The binder covered a mostly helical surface on a Bacteroidota transposase, where polar, charged and hydrophobic side chains lay close together beside short loops. Nothing here was measured: the complexes were predicted, and effects on binding were judged from those models.

The target sequence was: MSLQKQGISLNKLRRYQLILELYHRHKTEDIADAVVLRKYIYPVYPISRTTLWTILTTPVNKELRELETQINQQQQLFS

The starting design, an 84-residue minibinder, was: MSRFERELKEVLDELMEELKRRRGTPRARRESKKIEKLFKYLRDIIEEGEEIDRDEVFEGYRKLREQFPEFADIFDKILEVVES

Computed backbone of the complex, before any changes:
Amino acid sequence: MSLQKQGISLNKLRRYQLILELYHRHKTEDIADAVVLRKYIYPVYPISRTTLWTILTTPVNKELRELETQINQQQQLFS
Amino acid sequence: MSRFERELKEVLDELMEELKRRRGTPRARRESKKIEKLFKYLRDIIEEGEEIDRDEVFEGYRKLREQFPEFADIFDKILEVVES
């Protein structure tokens, strides 16, 4: 994976992590996801319902750890 | 509603009922409820007529299958519909 693609993926995953933190901060069993998105997420991160679904189905922390490992290994090779 | 969206909605409804039967341990209850909420979310998007990208649905459920291996059979049924 190219350095440009790694940077784009890393920034996307970090953004997803922030959105997930905000979602879990406000989500309860009594609050619909559409309400959480409208009231608490959209004012900060103006994403669609489908984008939120994509984020909720992504294992963000696992993918971040894997990507960060690849980047660290590549940096050691070039150092 | 497309044939894909109709079939996906039908399988989501069926599998949500199956998830309710998989709540025999505290872990299974917690995980099945989380999965059910994600099924409801996508089903609601379909019912409201919002556009759904087949590739995004495939990747989302493939990722869920990795996260919840005890429910792999449930996700495999959805992935079969997405690939058909």
């Amino acid at each position: 994976m190219s350095l440009q693609k790694q940077g784009i993926s890393l920034n996307k995953l970090r953004r997803y992590q922030l959105i997930l933190e905000l979602y879990h901060r406000h989500k309860t069993e009594d609050i619909a996801d559409a309400v959480v998105l409208r009231k608490y997420i959209y004012p900060v991160y103006p994403i669609s319902r489908t984008t939120l679904w994509t984020i909720l189905t992504t294992p963000v922390n696992k993918e971040l750890r894997e990507l960060e490992t690849q980047i660290n290994q590549q940096q050691q090779l070039f150092s | 509603m497309s044939r894909f969206e109709r079939e996906l909605k039908e399988v989501l409804d069926e599998l949500m009922e199956e998830l309710k039967r998989r709540r025999g341990t505290p872990r299974a209850r917690r995980e099945s409820k989380k999965i059910e909420k994600l099924f409801k979310y996508l089903r609601d998007i379909i019912e409201e007529g919002e556009e759904i990208d087949r590739d995004e649905v495939f990747e989302g459920y493939r990722k869920l299958r990795e996260q919840f291996p005890e429910f792999a059979d449930i996700f495999d049924k959805i992935l079969e519909v997405v690939e058909s």

Every substitution was made in the binder, and each round was compared with the best design up to that point, which I call the template.

The first round was Y41F, in helix 2. The starting design had no reliable placement on the target, so the tyrosine had no contacts to report. Predicted affinity improved, and this became the template. F41 settled against target D33, R49, L52, W53 and L56. That site was largely hydrophobic, and removing the hydroxyl probably let the ring sit there without the cost of burying a polar group.

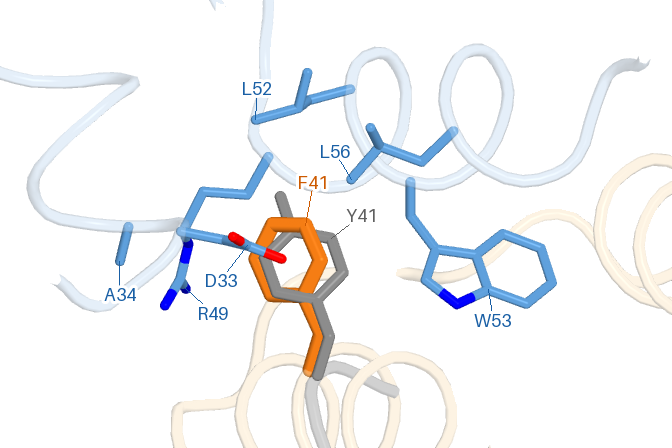
Y41F among target D33, A34, R49, L52, W53 and L56, with the old side chain in gray, the new one in orange and target residues in blue. Dashes in these pictures mark polar contacts in a single prediction; the text goes by what most predictions agree on, which may be fewer bonds.

The second round combined E50L and V57T. Binder E50, in a loop, lay against target R49, formed a salt bridge with it and hydrogen bonded to target T50, while binder V57 in helix 3 grazed target W53. The pair was predicted to weaken binding greatly and was dropped. The variant could not be placed with confidence. Leucine can make neither of the glutamate's polar bonds, but the threonine may also have contributed.

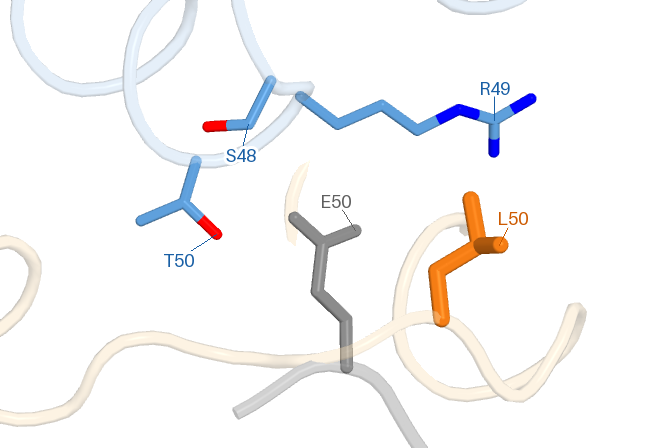
E50L beside target S48, R49 and T50.

Next came Q67K, in helix 3, where the glutamine hydrogen bonded to the backbone of target T57 and rested on target P59. In the models, this variant bound far less favorably than the template and had no dependable pose. Lysine was probably a poor stand-in for a neutral amide in that backbone bond.

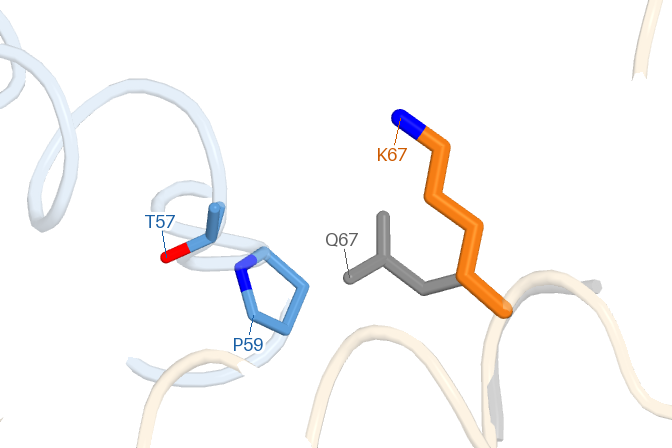
Q67K beside target T57 and P59.

Round four paired F41Y with E83R. F41 occupied the site around target L52, W53 and L56, whereas binder E83 in helix 4 had no lasting target contact. Relative to the template, the pair weakened the predicted association, and the placement became uncertain again. The restored hydroxyl was the natural suspect given round one, although E83R was not tested separately.

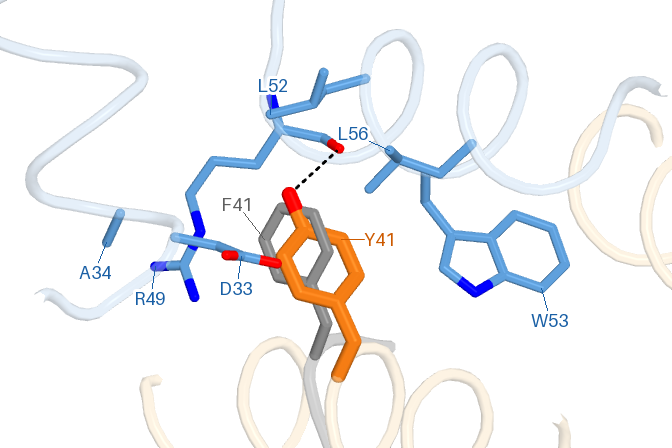
F41Y among target D33, A34, R49, L52, W53 and L56.

Round five examined L64W, replacing a helix 3 leucine that leaned on target T57. Predicted binding was sharply diminished, with no trustworthy complex left to inspect. The indole was presumably too bulky for a spot that leucine already filled.

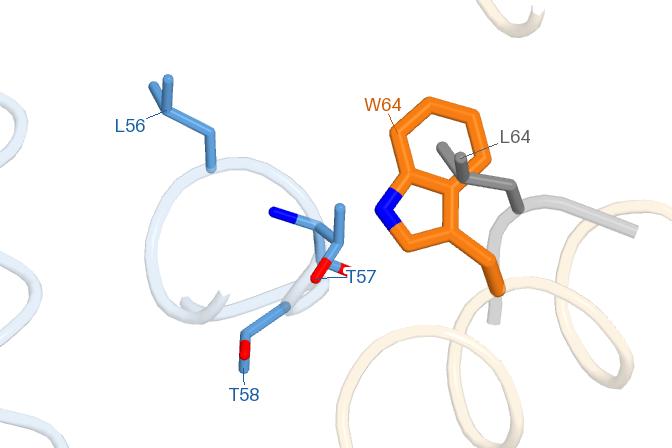
L64W near target L56, T57 and T58.

Then came L38Y, in helix 2. The leucine touched target L56 and made a hydrogen bond through its backbone to target W53. Modelled affinity worsened badly, and the binder no longer had a well-defined position. A longer, rigid side chain may have pushed the helix away from both contacts.

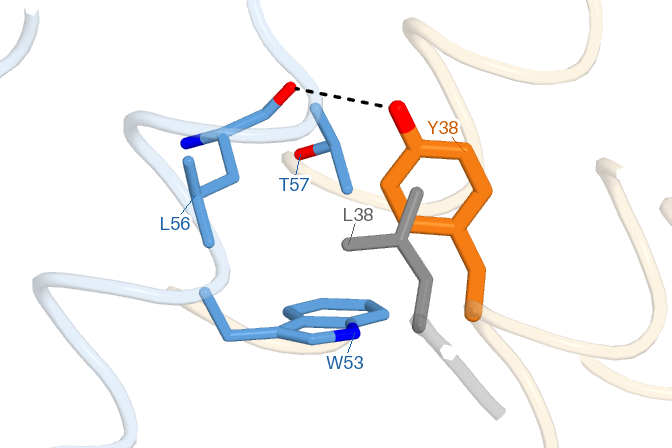
L38Y near target W53, L56 and T57.

Round seven was E51P, at a loop glutamate that only brushed target T50. Predicted affinity improved, so the proline joined the template. P51 made a backbone hydrogen bond to target T50. Since proline has no amide hydrogen, its carbonyl would have been the acceptor, and the ring may have stiffened the loop in a suitable shape.

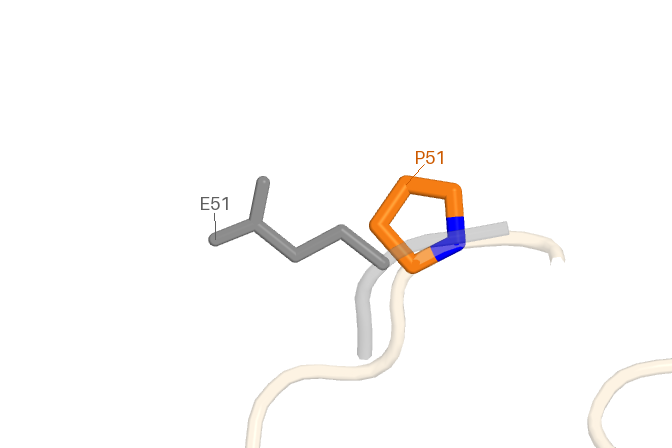
E51P, with no target residue close enough to be drawn.

Round eight tried G60A in helix 3, where the glycine made slight contact with target W53 and T57. It was predicted to weaken binding severely, and no convincing pose emerged. Alanine normally stabilizes a helix better than glycine, so the likelier problem was a lack of room for its methyl group.

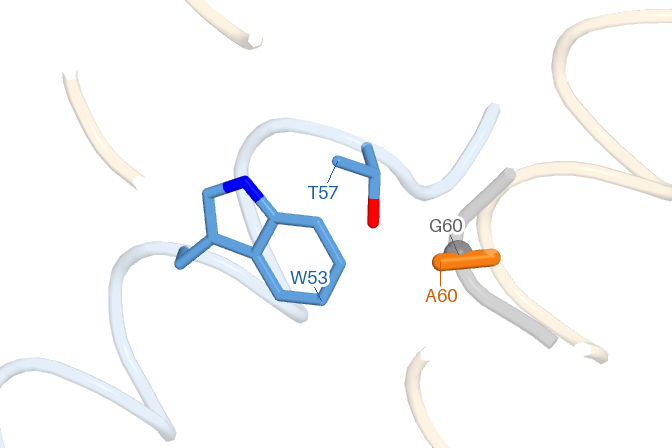
G60A facing target W53 and T57.

L42F followed, at a helix 2 leucine resting on target W53. The modelled variant bound about as favorably as the template and was not adopted. F42 still touched target W53. Binder I45 gained contact with that tryptophan and binder E50 gained a hydrogen bond to target T50, but the backbone hydrogen bonds from binder L38 and P51 were lost. The gains and losses seemed to cancel.

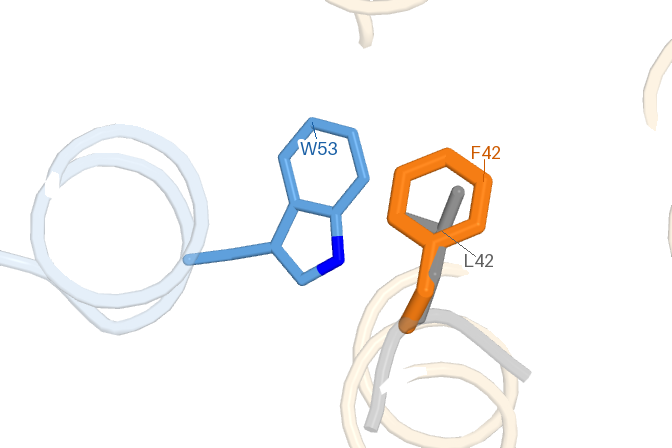
L42F against target W53.

Round ten was K37R, at a helix 2 lysine with no persistent target contact. It strengthened the predicted association and was carried forward. The contacts did not explain this, since R37 merely came close to target K27, another positive charge.

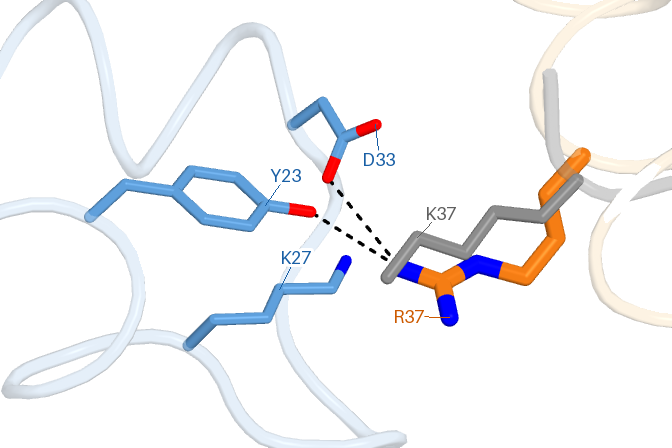
K37R near target Y23, K27 and D33.

Round eleven examined G60A on the template that now carried R37, with the glycine still skimming target W53 and T57. Predicted binding was greatly diminished. This time a pose held, with A60 pressed against both residues and binder L38 newly touching target T57. Added contact did not mean a better fit, perhaps because the methyl disturbed the close approach of the helices.

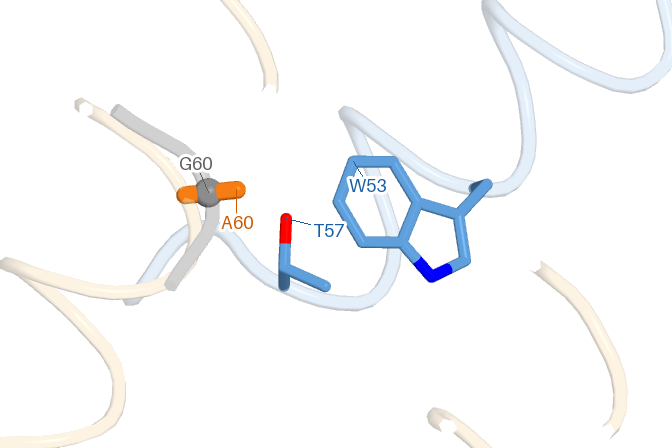
G60A next to target W53 and T57.

Round twelve put G60F at the same glycine opposite target W53 and T57. Computed affinity fell steeply, and the binder could not be positioned reliably. That was consistent with a gap too narrow even for alanine.

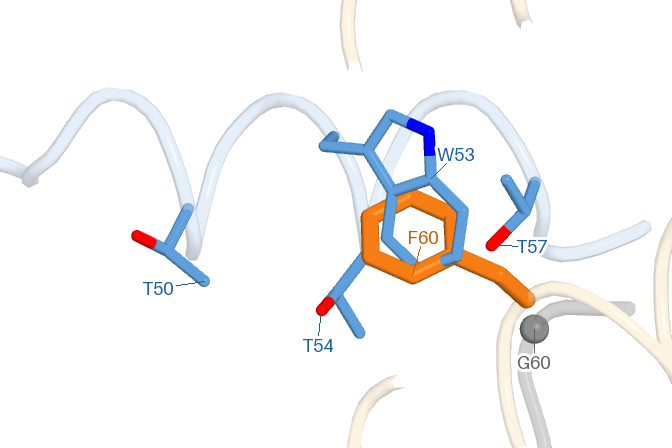
G60F laid onto the template's pose, with target T50, W53, T54 and T57.

Round thirteen tested F41Y alone, at the ring contacting target D33, R49, L52, W53 and L56. Predicted affinity was heavily compromised. Y41 kept most of those neighbors and hydrogen bonded to the backbone of target R49, but lost target L56. The new bond apparently could not pay for burying the hydroxyl and shifting the ring. This also showed that the tyrosine could do harm without E83R.

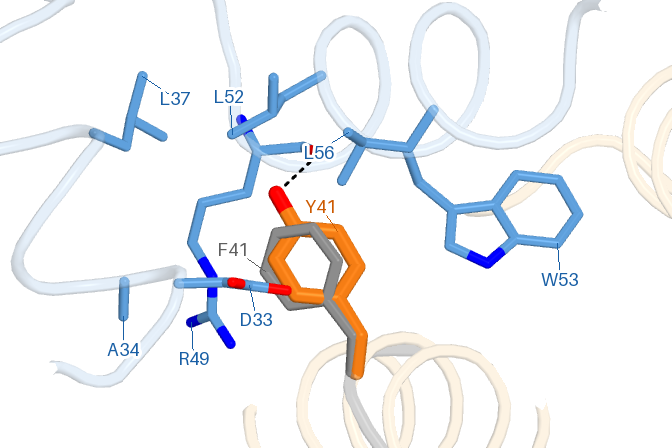
F41Y among target D33, A34, L37, R49, L52, W53 and L56.

Round fourteen combined G60A, at the glycine grazing target W53 and T57, with K77R, at a helix 4 lysine that had no steady partner on the target. The pair was predicted to weaken binding greatly. A60 again pressed on both target residues and binder L38 again reached target T57, while R77 found no partner. The result resembled G60A alone, with no sign of rescue by the arginine.

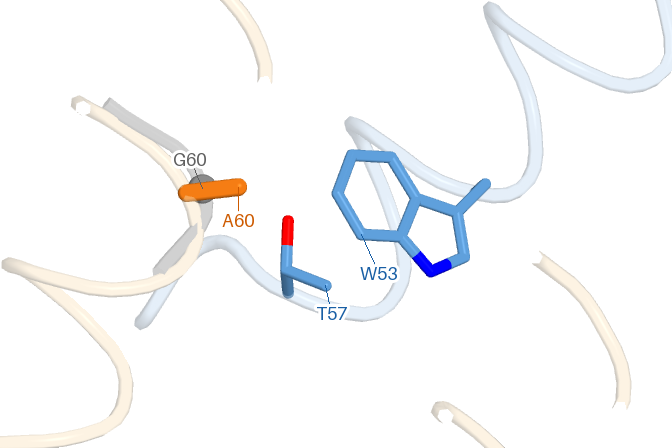
G60A beside target W53 and T57.

Next was D44P, at a helix 2 aspartate in glancing contact with target R49. The modelled variant bound much less favorably than the template, and its placement was unresolved. Proline interrupts helical hydrogen bonding, so it probably distorted the helix carrying binder F41.

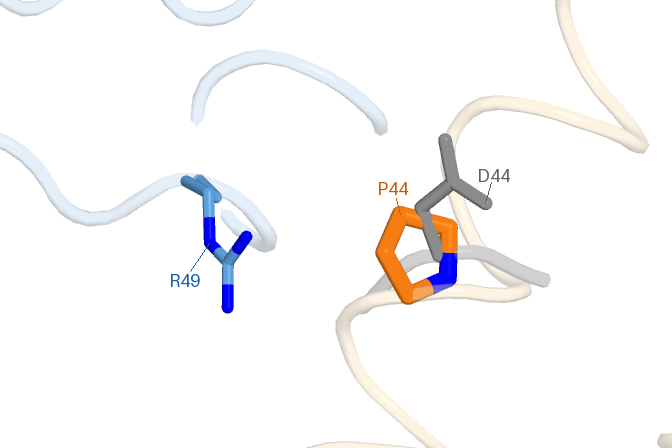
D44P near target R49.

Round sixteen was F41R, replacing the ring seated among target D33, R49, L52, W53 and L56. It weakened the predicted association drastically and left no credible pose. Although target D33 offered a possible salt bridge, arginine would have brought a charge into a largely hydrophobic site, right beside the positive target R49.

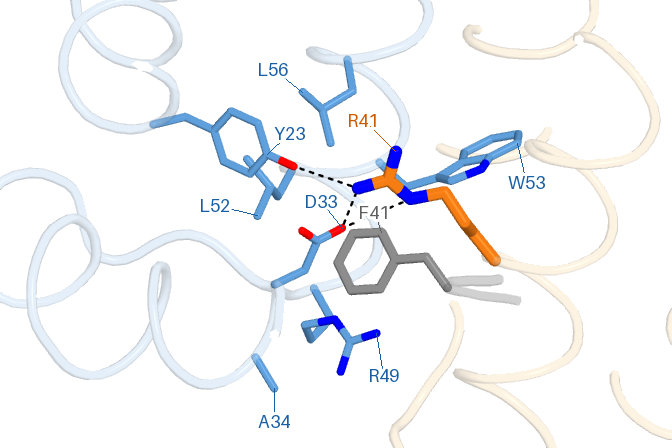
F41R among target Y23, D33, A34, R49, L52, W53 and L56.

Round seventeen examined D44E together with E56V. Binder D44 brushed target R49, and binder E56 in helix 3 lightly touched target W53 and T54. Predicted binding was enhanced, and both substitutions were kept. E44 now grazed target A34, and V56 made light contact with target T50, W53 and T54. Binder I45 gained contact with target W53, while binder E50 gained a hydrogen bond to target T50 and lost its packing against target R49, though not the salt bridge. Glutamate favors helices more than aspartate does, and valine removed a charge next to the tryptophan. Either could have helped, and neither was tested alone.

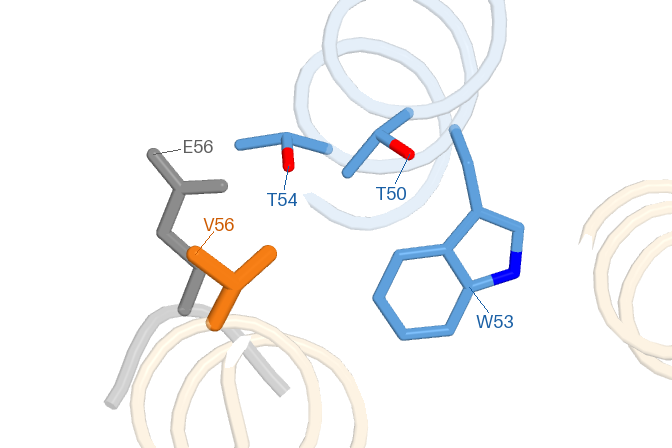
E56V near target T50, W53 and T54.

That variant was the best overall, carrying K37R, Y41F, D44E, E51P and E56V. It was predicted to bind far better than the starting design, with a confidently modelled interface.

Its sequence was: MSRFERELKEVLDELMEELKRRRGTPRARRESKKIERLFKFLREIIEEGEPIDRDVVFEGYRKLREQFPEFADIFDKILEVVES

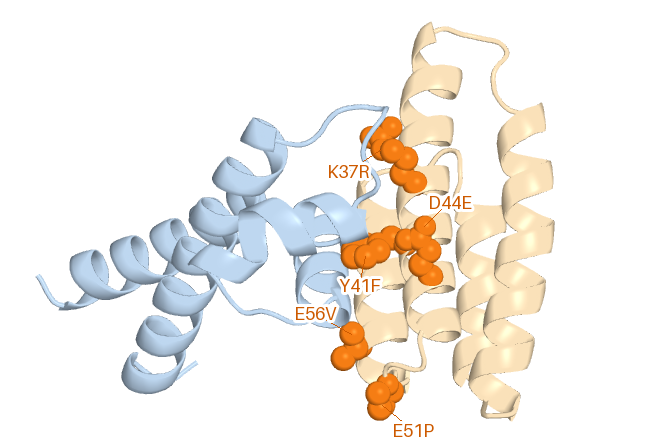
The whole final complex, with the target in pale blue, the binder in pale orange and side chains that differ from the start as orange spheres.

Taken together, the predictions favored a close hydrophobic fit around target W53, supplied by binder L38, F41, L42, I45 and Y61. Position 41 wanted an apolar ring reaching target L52 and L56, with phenylalanine preferred over tyrosine or arginine. Leucine suited binder positions 38 and 64 better than the aromatics tried, whereas 42 accepted leucine or phenylalanine. Position 60 favored glycine, and even a methyl there was costly.

Around that core, the favored design placed binder E48 and E50 in salt bridges with target R49, with E50 also bonded to target T50. At the other end, binder Q67 bonded to the backbone of target T57, and binder K63 paired with target E63, although neither K63 nor E48 was varied. Proline suited the binder's loop at 51, and R37 and the E44/V56 pair were favored for less certain reasons. The predictions argued against proline within helix 2, polar groups at 41, extra bulk at 38, 60 or 64, lysine at 67 and, more tentatively, giving up the acid at 50.